Interviewer: The site on this bacterial ArsC family transcriptional regulator mixes acidic and basic side chains with hydrophobic patches, spread over loops, strands and helices. How can an antibody Fv satisfy such different chemistries at once?

The target sequence is: MDDNEFSYELRLIHKDNPKANEVREWMKKSGLDLKRFFNTNGKVFKELNLKVRWASLSEEELLSLLESDGMLHKRPVLVGDDFVLTGFKLAEWESKLKG

The starting design is: VH: QVQLVQSGAEVKKPGSSVKVSCKASGGTFGDLIISWVRQAPGQGLEWMGWILPIDRATNYAQKFQGRVIITADESSNTAYMELNSLKSEDTAVYYCAKLGSTPGRRRGRLRLHGLDIWGQGTMVTVSS VL: DIVLTQTPLSLPVSLGDQASISCRSSQSFVLSNGRAQRHWYLQKPGQSPKLLIYKVSNRASGVPDRFSGSGSGTDFTLKISRVEAEDLGVYFCSQQDPLLRVTFGAGTKLELK

A model of the two together, with the target as the first chain:
Amino acid sequence: MDDNEFSYELRLIHKDNPKANEVREWMKKSGLDLKRFFNTNGKVFKELNLKVRWASLSEEELLSLLESDGMLHKRPVLVGDDFVLTGFKLAEWESKLKG
Amino acid sequence: QVQLVQSGAEVKKPGSSVKVSCKASGGTFGDLIISWVRQAPGQGLEWMGWILPIDRATNYAQKFQGRVIITADESSNTAYMELNSLKSEDTAVYYCAKLGSTPGRRRGRLRLHGLDIWGQGTMVTVSS
Amino acid sequence: DIVLTQTPLSLPVSLGDQASISCRSSQSFVLSNGRAQRHWYLQKPGQSPKLLIYKVSNRASGVPDRFSGSGSGTDFTLKISRVEAEDLGVYFCSQQDPLLRVTFGAGTKLELK
Repeated sequence: MDDNEFSYELRLIHKDNPKANEVREWMKKSGLDLKRFFNTNGKVFKELNLKVRWASLSEEELLSLLESDGMLHKRPVLVGDDFVLTGFKLAEWESKLKG
Repeated sequence: QVQLVQSGAEVKKPGSSVKVSCKASGGTFGDLIISWVRQAPGQGLEWMGWILPIDRATNYAQKFQGRVIITADESSNTAYMELNSLKSEDTAVYYCAKLGSTPGRRRGRLRLHGLDIWGQGTMVTVSS
Repeated sequence: DIVLTQTPLSLPVSLGDQASISCRSSQSFVLSNGRAQRHWYLQKPGQSPKLLIYKVSNRASGVPDRFSGSGSGTDFTLKISRVEAEDLGVYFCSQQDPLLRVTFGAGTKLELK
């Protein structure tokens, strides 16, 4: 085991769509709010009109939607010991990796 | 074991484009992270970018942003690297390589390592 | 803006010698020391590069135990306990961040005296 290298894993959403509790843990680990885990530019997000409906849906309802349809999930997902990163947005990633 | 076989050598004129292919066999192509790395004659290695085919996710080195396009075709298990607006400085051997991975602690997880399988390289010569 | 500095750039040896190659990451990068993976590659003449050591100290499949890696922080080292003819070539260190961006060192040519 190389203790000097940061350990992280790629989560393949299409093989294992995360459960609601897992996403809650990711929110805590990453410091990201729930919306950051949604593919907000995706076809399913638009078809469900989630941009307009967001404020009217509870966290539980949104997590249930995310659990039910992996197409709503932002990809790719990288899981480390003390972080979760989604979508590989460069500026966001550099901020998290500096911290 | 995964194997990567690349398209043959190309001779191009300045200002044109080149598209190099990298056909994978073995493994599950969609889950492979394929990087492109080039090496000018007598020089070191230069990373250009990667693709994860299943997600169509890419990341390009800043030097090549705007000139490189990396794509994948899952039906043929083939990744492509296209480099536009070629200059003589782009003369190099272009390699595809996959990121090594082992199963993570749970299904659907991959622990990532270095570039463990490399294609044979494609010589691209840019001359007038 | 990550720079990997390899030392030495040329390492003449006799067969049977011990060899040591060092790599240092620039202190200005966010990605040093805990968020990045560090690897070693060997490129023999006329061949593609080959992964030798991954994540500082893990030998890739088929790599003999005369190769070892170590390091911490911004510095990491490759050692060969007894150089054999098949070990000659150019050694590249690399750093790979969680965005899977890769930086290579300039290379160290291991060659016979």

Designer: It has to match charge and shape locally without burying unpaired polar groups. Every structure and outcome here comes from computational prediction, and none from an experiment. HC and LC mark the antibody's heavy and light chains, each numbered sequentially. Each variant is compared with the reference, the best design so far.

Interviewer: What happens with HC R109M and L110P, in CDR-H3?

Designer: The pair is predicted to be harmful, and no reliable pose emerges. In the reference, HC R109 forms salt bridges with target E9 and E22, while HC L110 hydrogen-bonds backbone to backbone with target L10. Methionine has no charge and proline no amide hydrogen, so either could contribute.

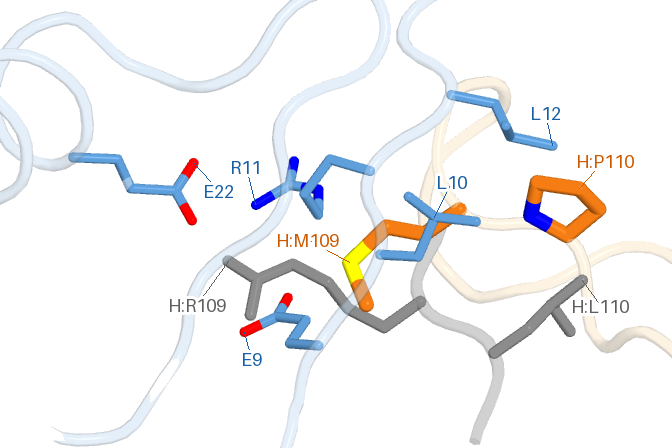
HC R109M and L110P near target E9, L10, R11, L12 and E22, with old side chains gray, new ones orange and target residues blue. Only one of the repeated predictions is pictured each time, with dashes for its possible hydrogen bonds; the text counts only contacts that most of the models share.

Interviewer: And HC A57F, in CDR-H2?

Designer: The predicted effect is negative. The alanine rests against target P76, whereas the variant cannot be placed with confidence. I infer that there is too little room for a ring.

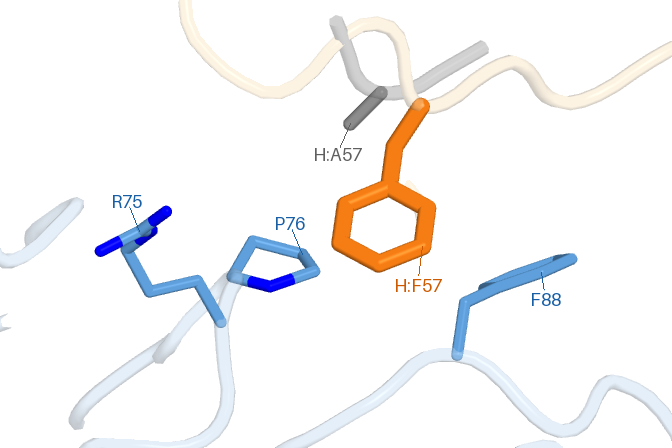
HC A57F with target R75, P76 and F88.

Interviewer: What about HC L110F with L112F?

Designer: These are predicted to be harmful. HC L110 packs against target L10 and L12, and HC L112 against Y8 and L10. Phenylalanines keep the hydrophobic character but change the shape, which may explain why the pose becomes uncertain.

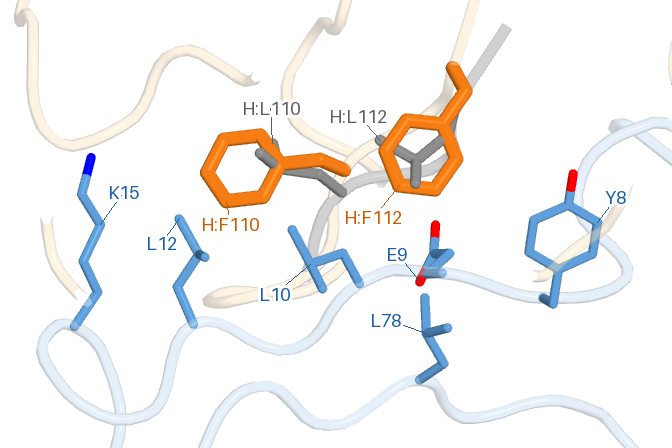
HC L110F and L112F with target Y8, E9, L10 and L12.

Interviewer: How do HC L110V and R111E fare with LC R35D, in CDR-L1?

Designer: Their predicted effect is negative, with no dependable pose. Valine shortens the side chain that meets target L10 and L12. HC R111 lies against target E9 and LC R35 pairs with target D82, so both charge reversals could put acid beside acid.

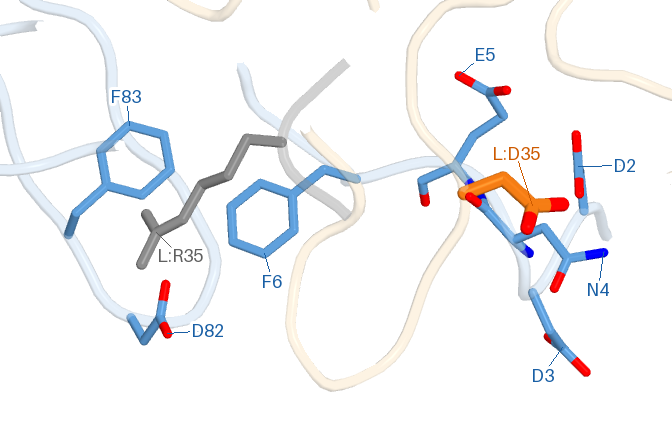
LC R35D, overlaid on the earlier pose, with target E5, F6, D82 and F83.

Interviewer: And HC D55K, in CDR-H2, with LC L99W, in CDR-L3?

Designer: The combination is predicted to be harmful. Lysine puts a like charge where HC D55 pairs with target R75, and tryptophan adds bulk where LC L99 meets target W93. With no trustworthy pose, repulsion and crowding remain guesses.

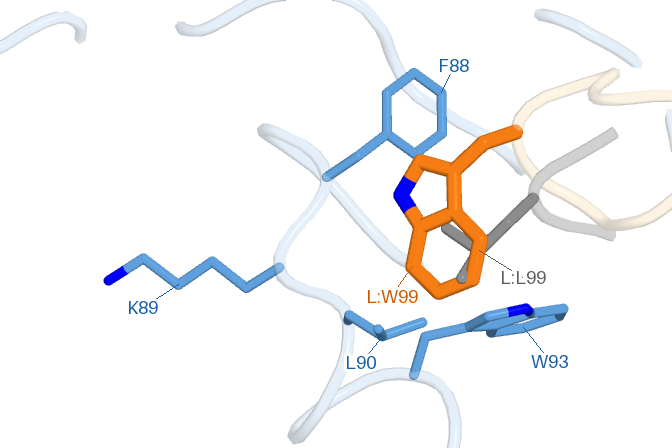
LC L99W with target F88, K89, L90 and W93.

Interviewer: What does LC P98F do in CDR-L3?

Designer: It is predicted to be harmless, but no gain. Proline contacts target Y8, F83 and L97, while phenylalanine contacts L85 and L97. Meanwhile LC V30 and L31 lose their packing on target K98 and L97. It looks like an even trade, and the proline stays.

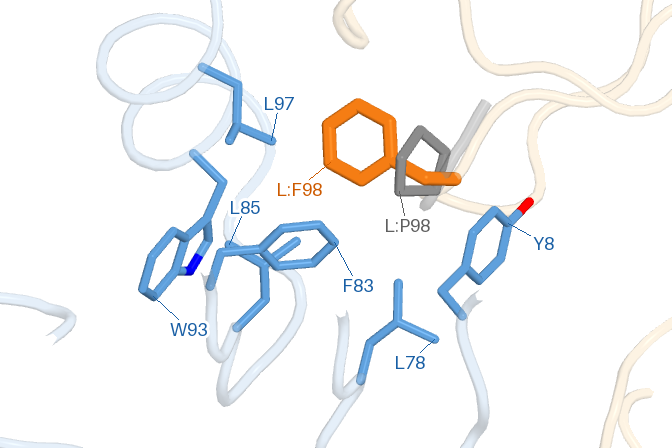
LC P98F with target Y8, F83, L85 and L97.

Interviewer: What about HC L52K with LC L31F and K55R?

Designer: The predicted effect is negative, and the pose is unresolved. HC L52 in CDR-H2 packs against target L10, LC L31 in CDR-L1 against L97, and LC K55 in CDR-L2 against E5. Putting a charge against L10 could be costly, though the substitutions cannot be separated.

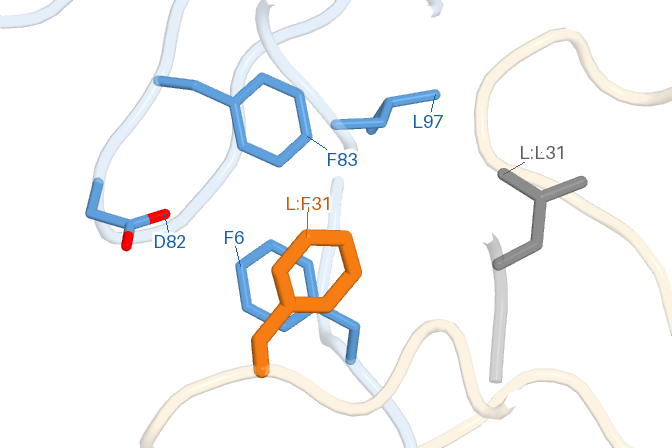
LC L31F, overlaid on the earlier pose, with target F6, D82, F83 and L97.

Interviewer: And HC L112R with LC P98V and R101K?

Designer: That variant is predicted to be harmful, again without a credible pose. Arginine brings charge to the hydrophobic contact with target Y8 and L10. In CDR-L3, valine removes proline's backbone constraint, and lysine shortens the side chain that pairs with target E94. Any of these might matter.

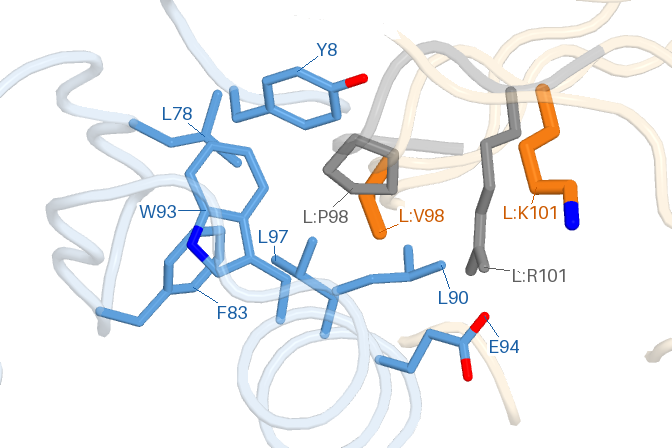
LC P98V and R101K with target Y8, F83, E94 and L97.

Interviewer: How does HC A57L compare?

Designer: Its predicted effect is negative. Alanine's contact with target P76 gives way to an uncertain pose, as with phenylalanine. Both results suggest that this position needs a small side chain in the starting arrangement.

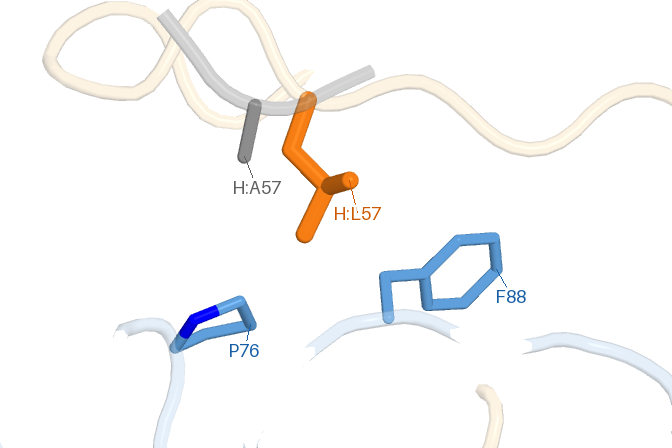
HC A57L with target P76 and F88.

Interviewer: What about HC I54M, D55F and L110R?

Designer: Together they are predicted to be harmful. They alter CDR-H2's packing on target H14, remove its salt bridge with R75, and bring charge toward L10 and L12. No convincing pose shows which matters most.

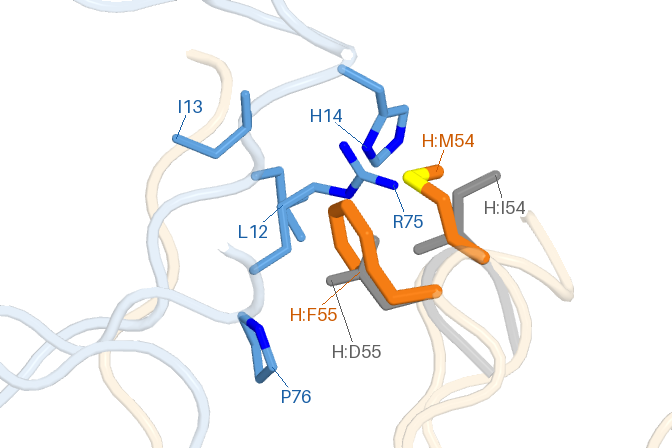
HC I54M and D55F, overlaid on the earlier pose, with target L12, H14, R75 and P76.

Interviewer: And HC R106Y, in CDR-H3?

Designer: The predicted effect is strongly positive, and this becomes the reference. Arginine forms a salt bridge with target E22, while tyrosine only grazes D16, so its own contacts don't explain the gain. Elsewhere, HC L112 and LC Q96 gain backbone hydrogen bonds to target Y8, and LC Q37 bonds to the backbone of F6, although some contacts go, including HC R109's salt bridge with E9. Perhaps the substitution lets the loops settle better.

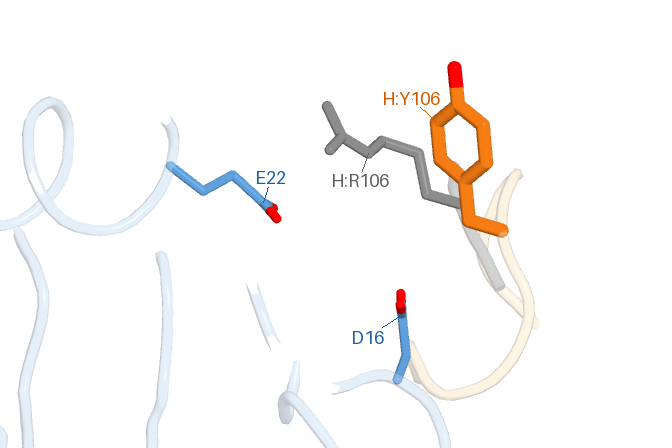
HC R106Y with target D16 and E22.

Interviewer: What do HC T28D, in CDR-H1, and LC G34R, in CDR-L1, do?

Designer: They are predicted to be helpful, and both carry forward. Threonine has no stable target contact, whereas aspartate forms a salt bridge with target K15. LC position 34 only brushes target F6 before and after, and HC R107 gains packing on D16. The new charge pair is a plausible cause, but it isn't tested alone.

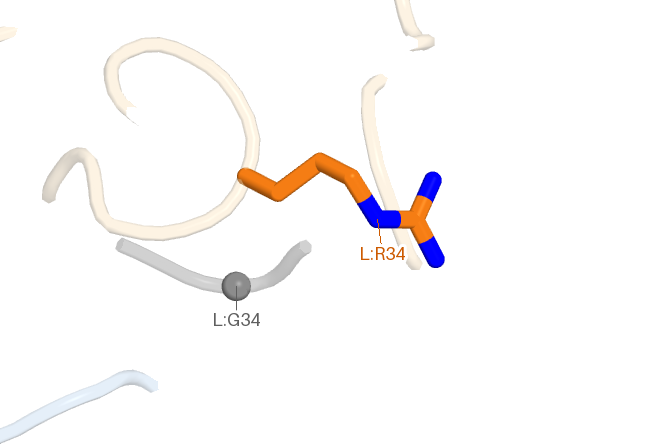
LC G34R, with the old binder overlaid on the new pose and no target residue near enough to draw.

Interviewer: And HC G108S, in CDR-H3?

Designer: It is predicted to be harmful. Serine keeps glycine's backbone bond with target L12 and adds a hydrogen bond to R11. HC R109 regains its salt bridge with target E9, but both it and HC R107 lose contacts with D16. Glycine may permit a loop shape worth more than the added bond.

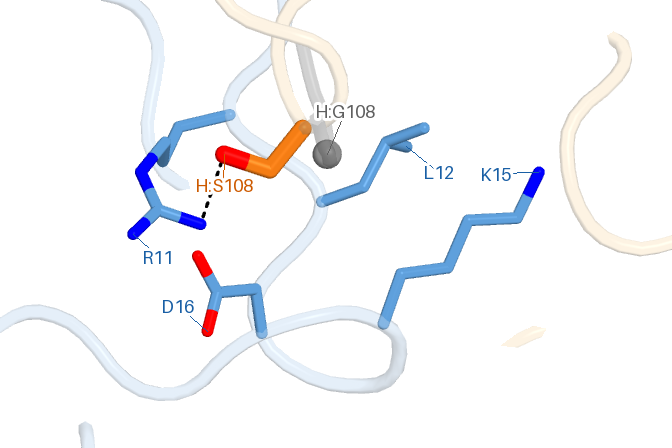
HC G108S with target R11, L12, K15 and D16.

Interviewer: What about HC D55V and R109T with LC L31R?

Designer: The predicted effect is positive, making this the new reference. HC R109 has salt bridges with target D16 and E22 but sits near the like-charged R11. Threonine instead hydrogen-bonds to E9 and packs against E9, L10, R11 and V79, possibly relieving repulsion. HC D55 by now only packs against target R75 and P76, and valine keeps the R75 contact. LC R31 gives up leucine's contact with target L97. The pose also shifts, bringing HC L52 and I54 onto target L12, so credit belongs to the set.

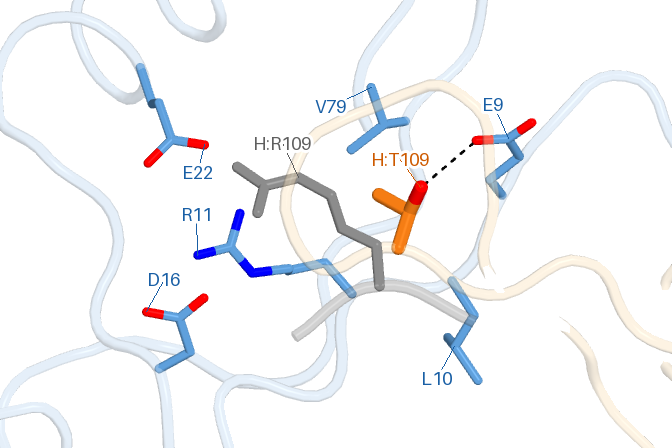
HC R109T with target E9, L10, R11, D16, E22 and V79.

Interviewer: How about HC R107H and L110Y, in CDR-H3?

Designer: That pair is predicted to be harmful. Both keep their backbone bonds, to target R11 and L10 respectively. However, histidine loses arginine's salt bridges with D16 and E22 and its bond to the N17 backbone, while tyrosine loses leucine's packing on L12. Backbone bonding alone seems insufficient.

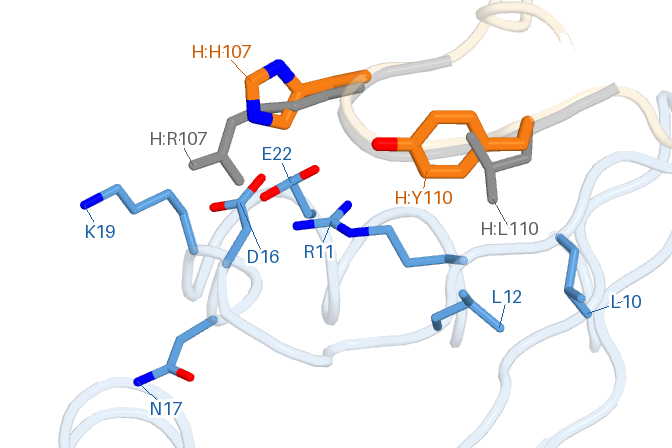
HC R107H and L110Y with target L10, R11, L12, D16, N17 and E22.

Interviewer: And HC L112S with LC L100P, in CDR-L3?

Designer: The predicted effect is strongly negative. HC L112 packs against target Y8 and L10, and LC L100 against F6. Neither replacement holds a lasting contact, the pose moves, and HC T109 loses target V79. These leucines probably help anchor the interface.

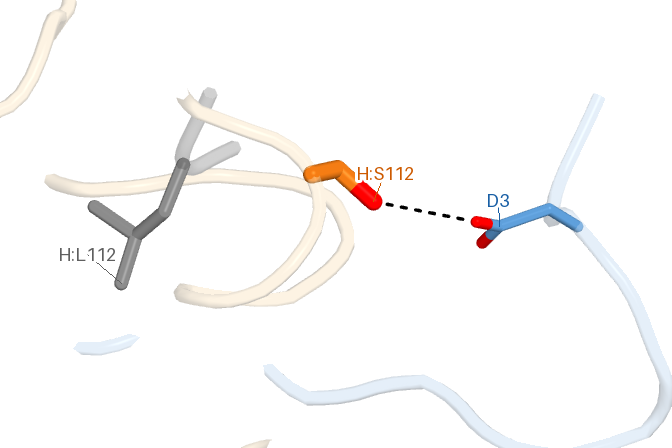
HC L112S, with the old binder overlaid on the new pose, near target D3.

Interviewer: What about HC V55L with LC K55R?

Designer: They are predicted to be very harmful. Leucine extends valine's contact with target R75 to P76 and F88, but neighboring HC L52 and I54 lose L12. Arginine bonds to the backbone of target N4 but loses lysine's salt bridge with E5. Conservative substitutions can evidently still disturb the fit, though either could be responsible.

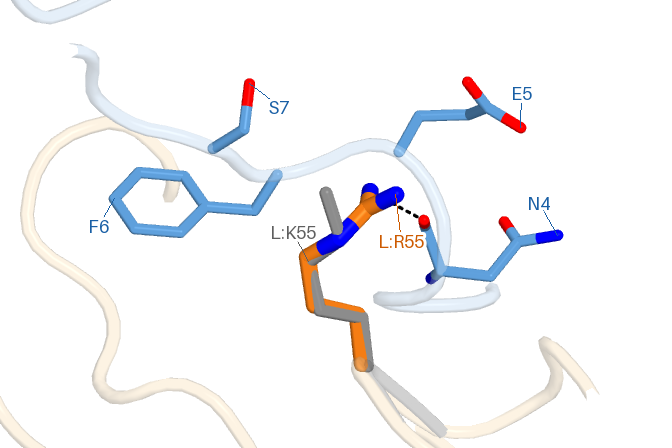
LC K55R, with the old binder overlaid on the new pose, near target N4, E5, F6 and S7.

Interviewer: Which design is best overall?

Designer: The one carrying HC T28D, D55V, R106Y and R109T with LC L31R and G34R. It is predicted to be far better than the start, with a confidently modelled interface.

Its sequence is: VH: QVQLVQSGAEVKKPGSSVKVSCKASGGDFGDLIISWVRQAPGQGLEWMGWILPIVRATNYAQKFQGRVIITADESSNTAYMELNSLKSEDTAVYYCAKLGSTPGRYRGTLRLHGLDIWGQGTMVTVSS VL: DIVLTQTPLSLPVSLGDQASISCRSSQSFVRSNRRAQRHWYLQKPGQSPKLLIYKVSNRASGVPDRFSGSGSGTDFTLKISRVEAEDLGVYFCSQQDPLLRVTFGAGTKLELK

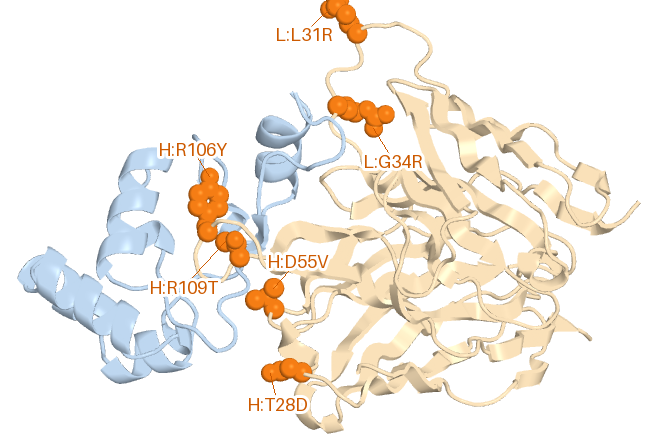
The whole final complex, with the target pale blue, the binder pale orange and side chains that differ from the start as orange spheres.

Interviewer: So what does this target want from a binder?

Designer: The predictions favor a CDR-H3 that hydrogen-bonds along the target's E9 to R11 strand, with leucines at HC 110 and 112 covering target Y8, L10 and L12. They favor glycine at HC 108, a compact polar threonine at HC 109, and tyrosine at HC 106, which ends up against target E9 and V79 and bonded to D81.

Around that core, the favored design pairs charges: HC D28 with target K15, HC R107 with D16 and E22, and LC K55 with E5. Hydrophobic side chains complete it, with HC L52 and I54 on target L12, LC L100 on F6, and LC L99 on L90 and W93.

The predictions argue against bulk at HC 57 and, less certainly because those substitutions come in combinations, against enlarging HC V55 or replacing the CDR-H3 leucines, HC R107 or LC K55. They also warn against adding a contact at the expense of neighboring ones.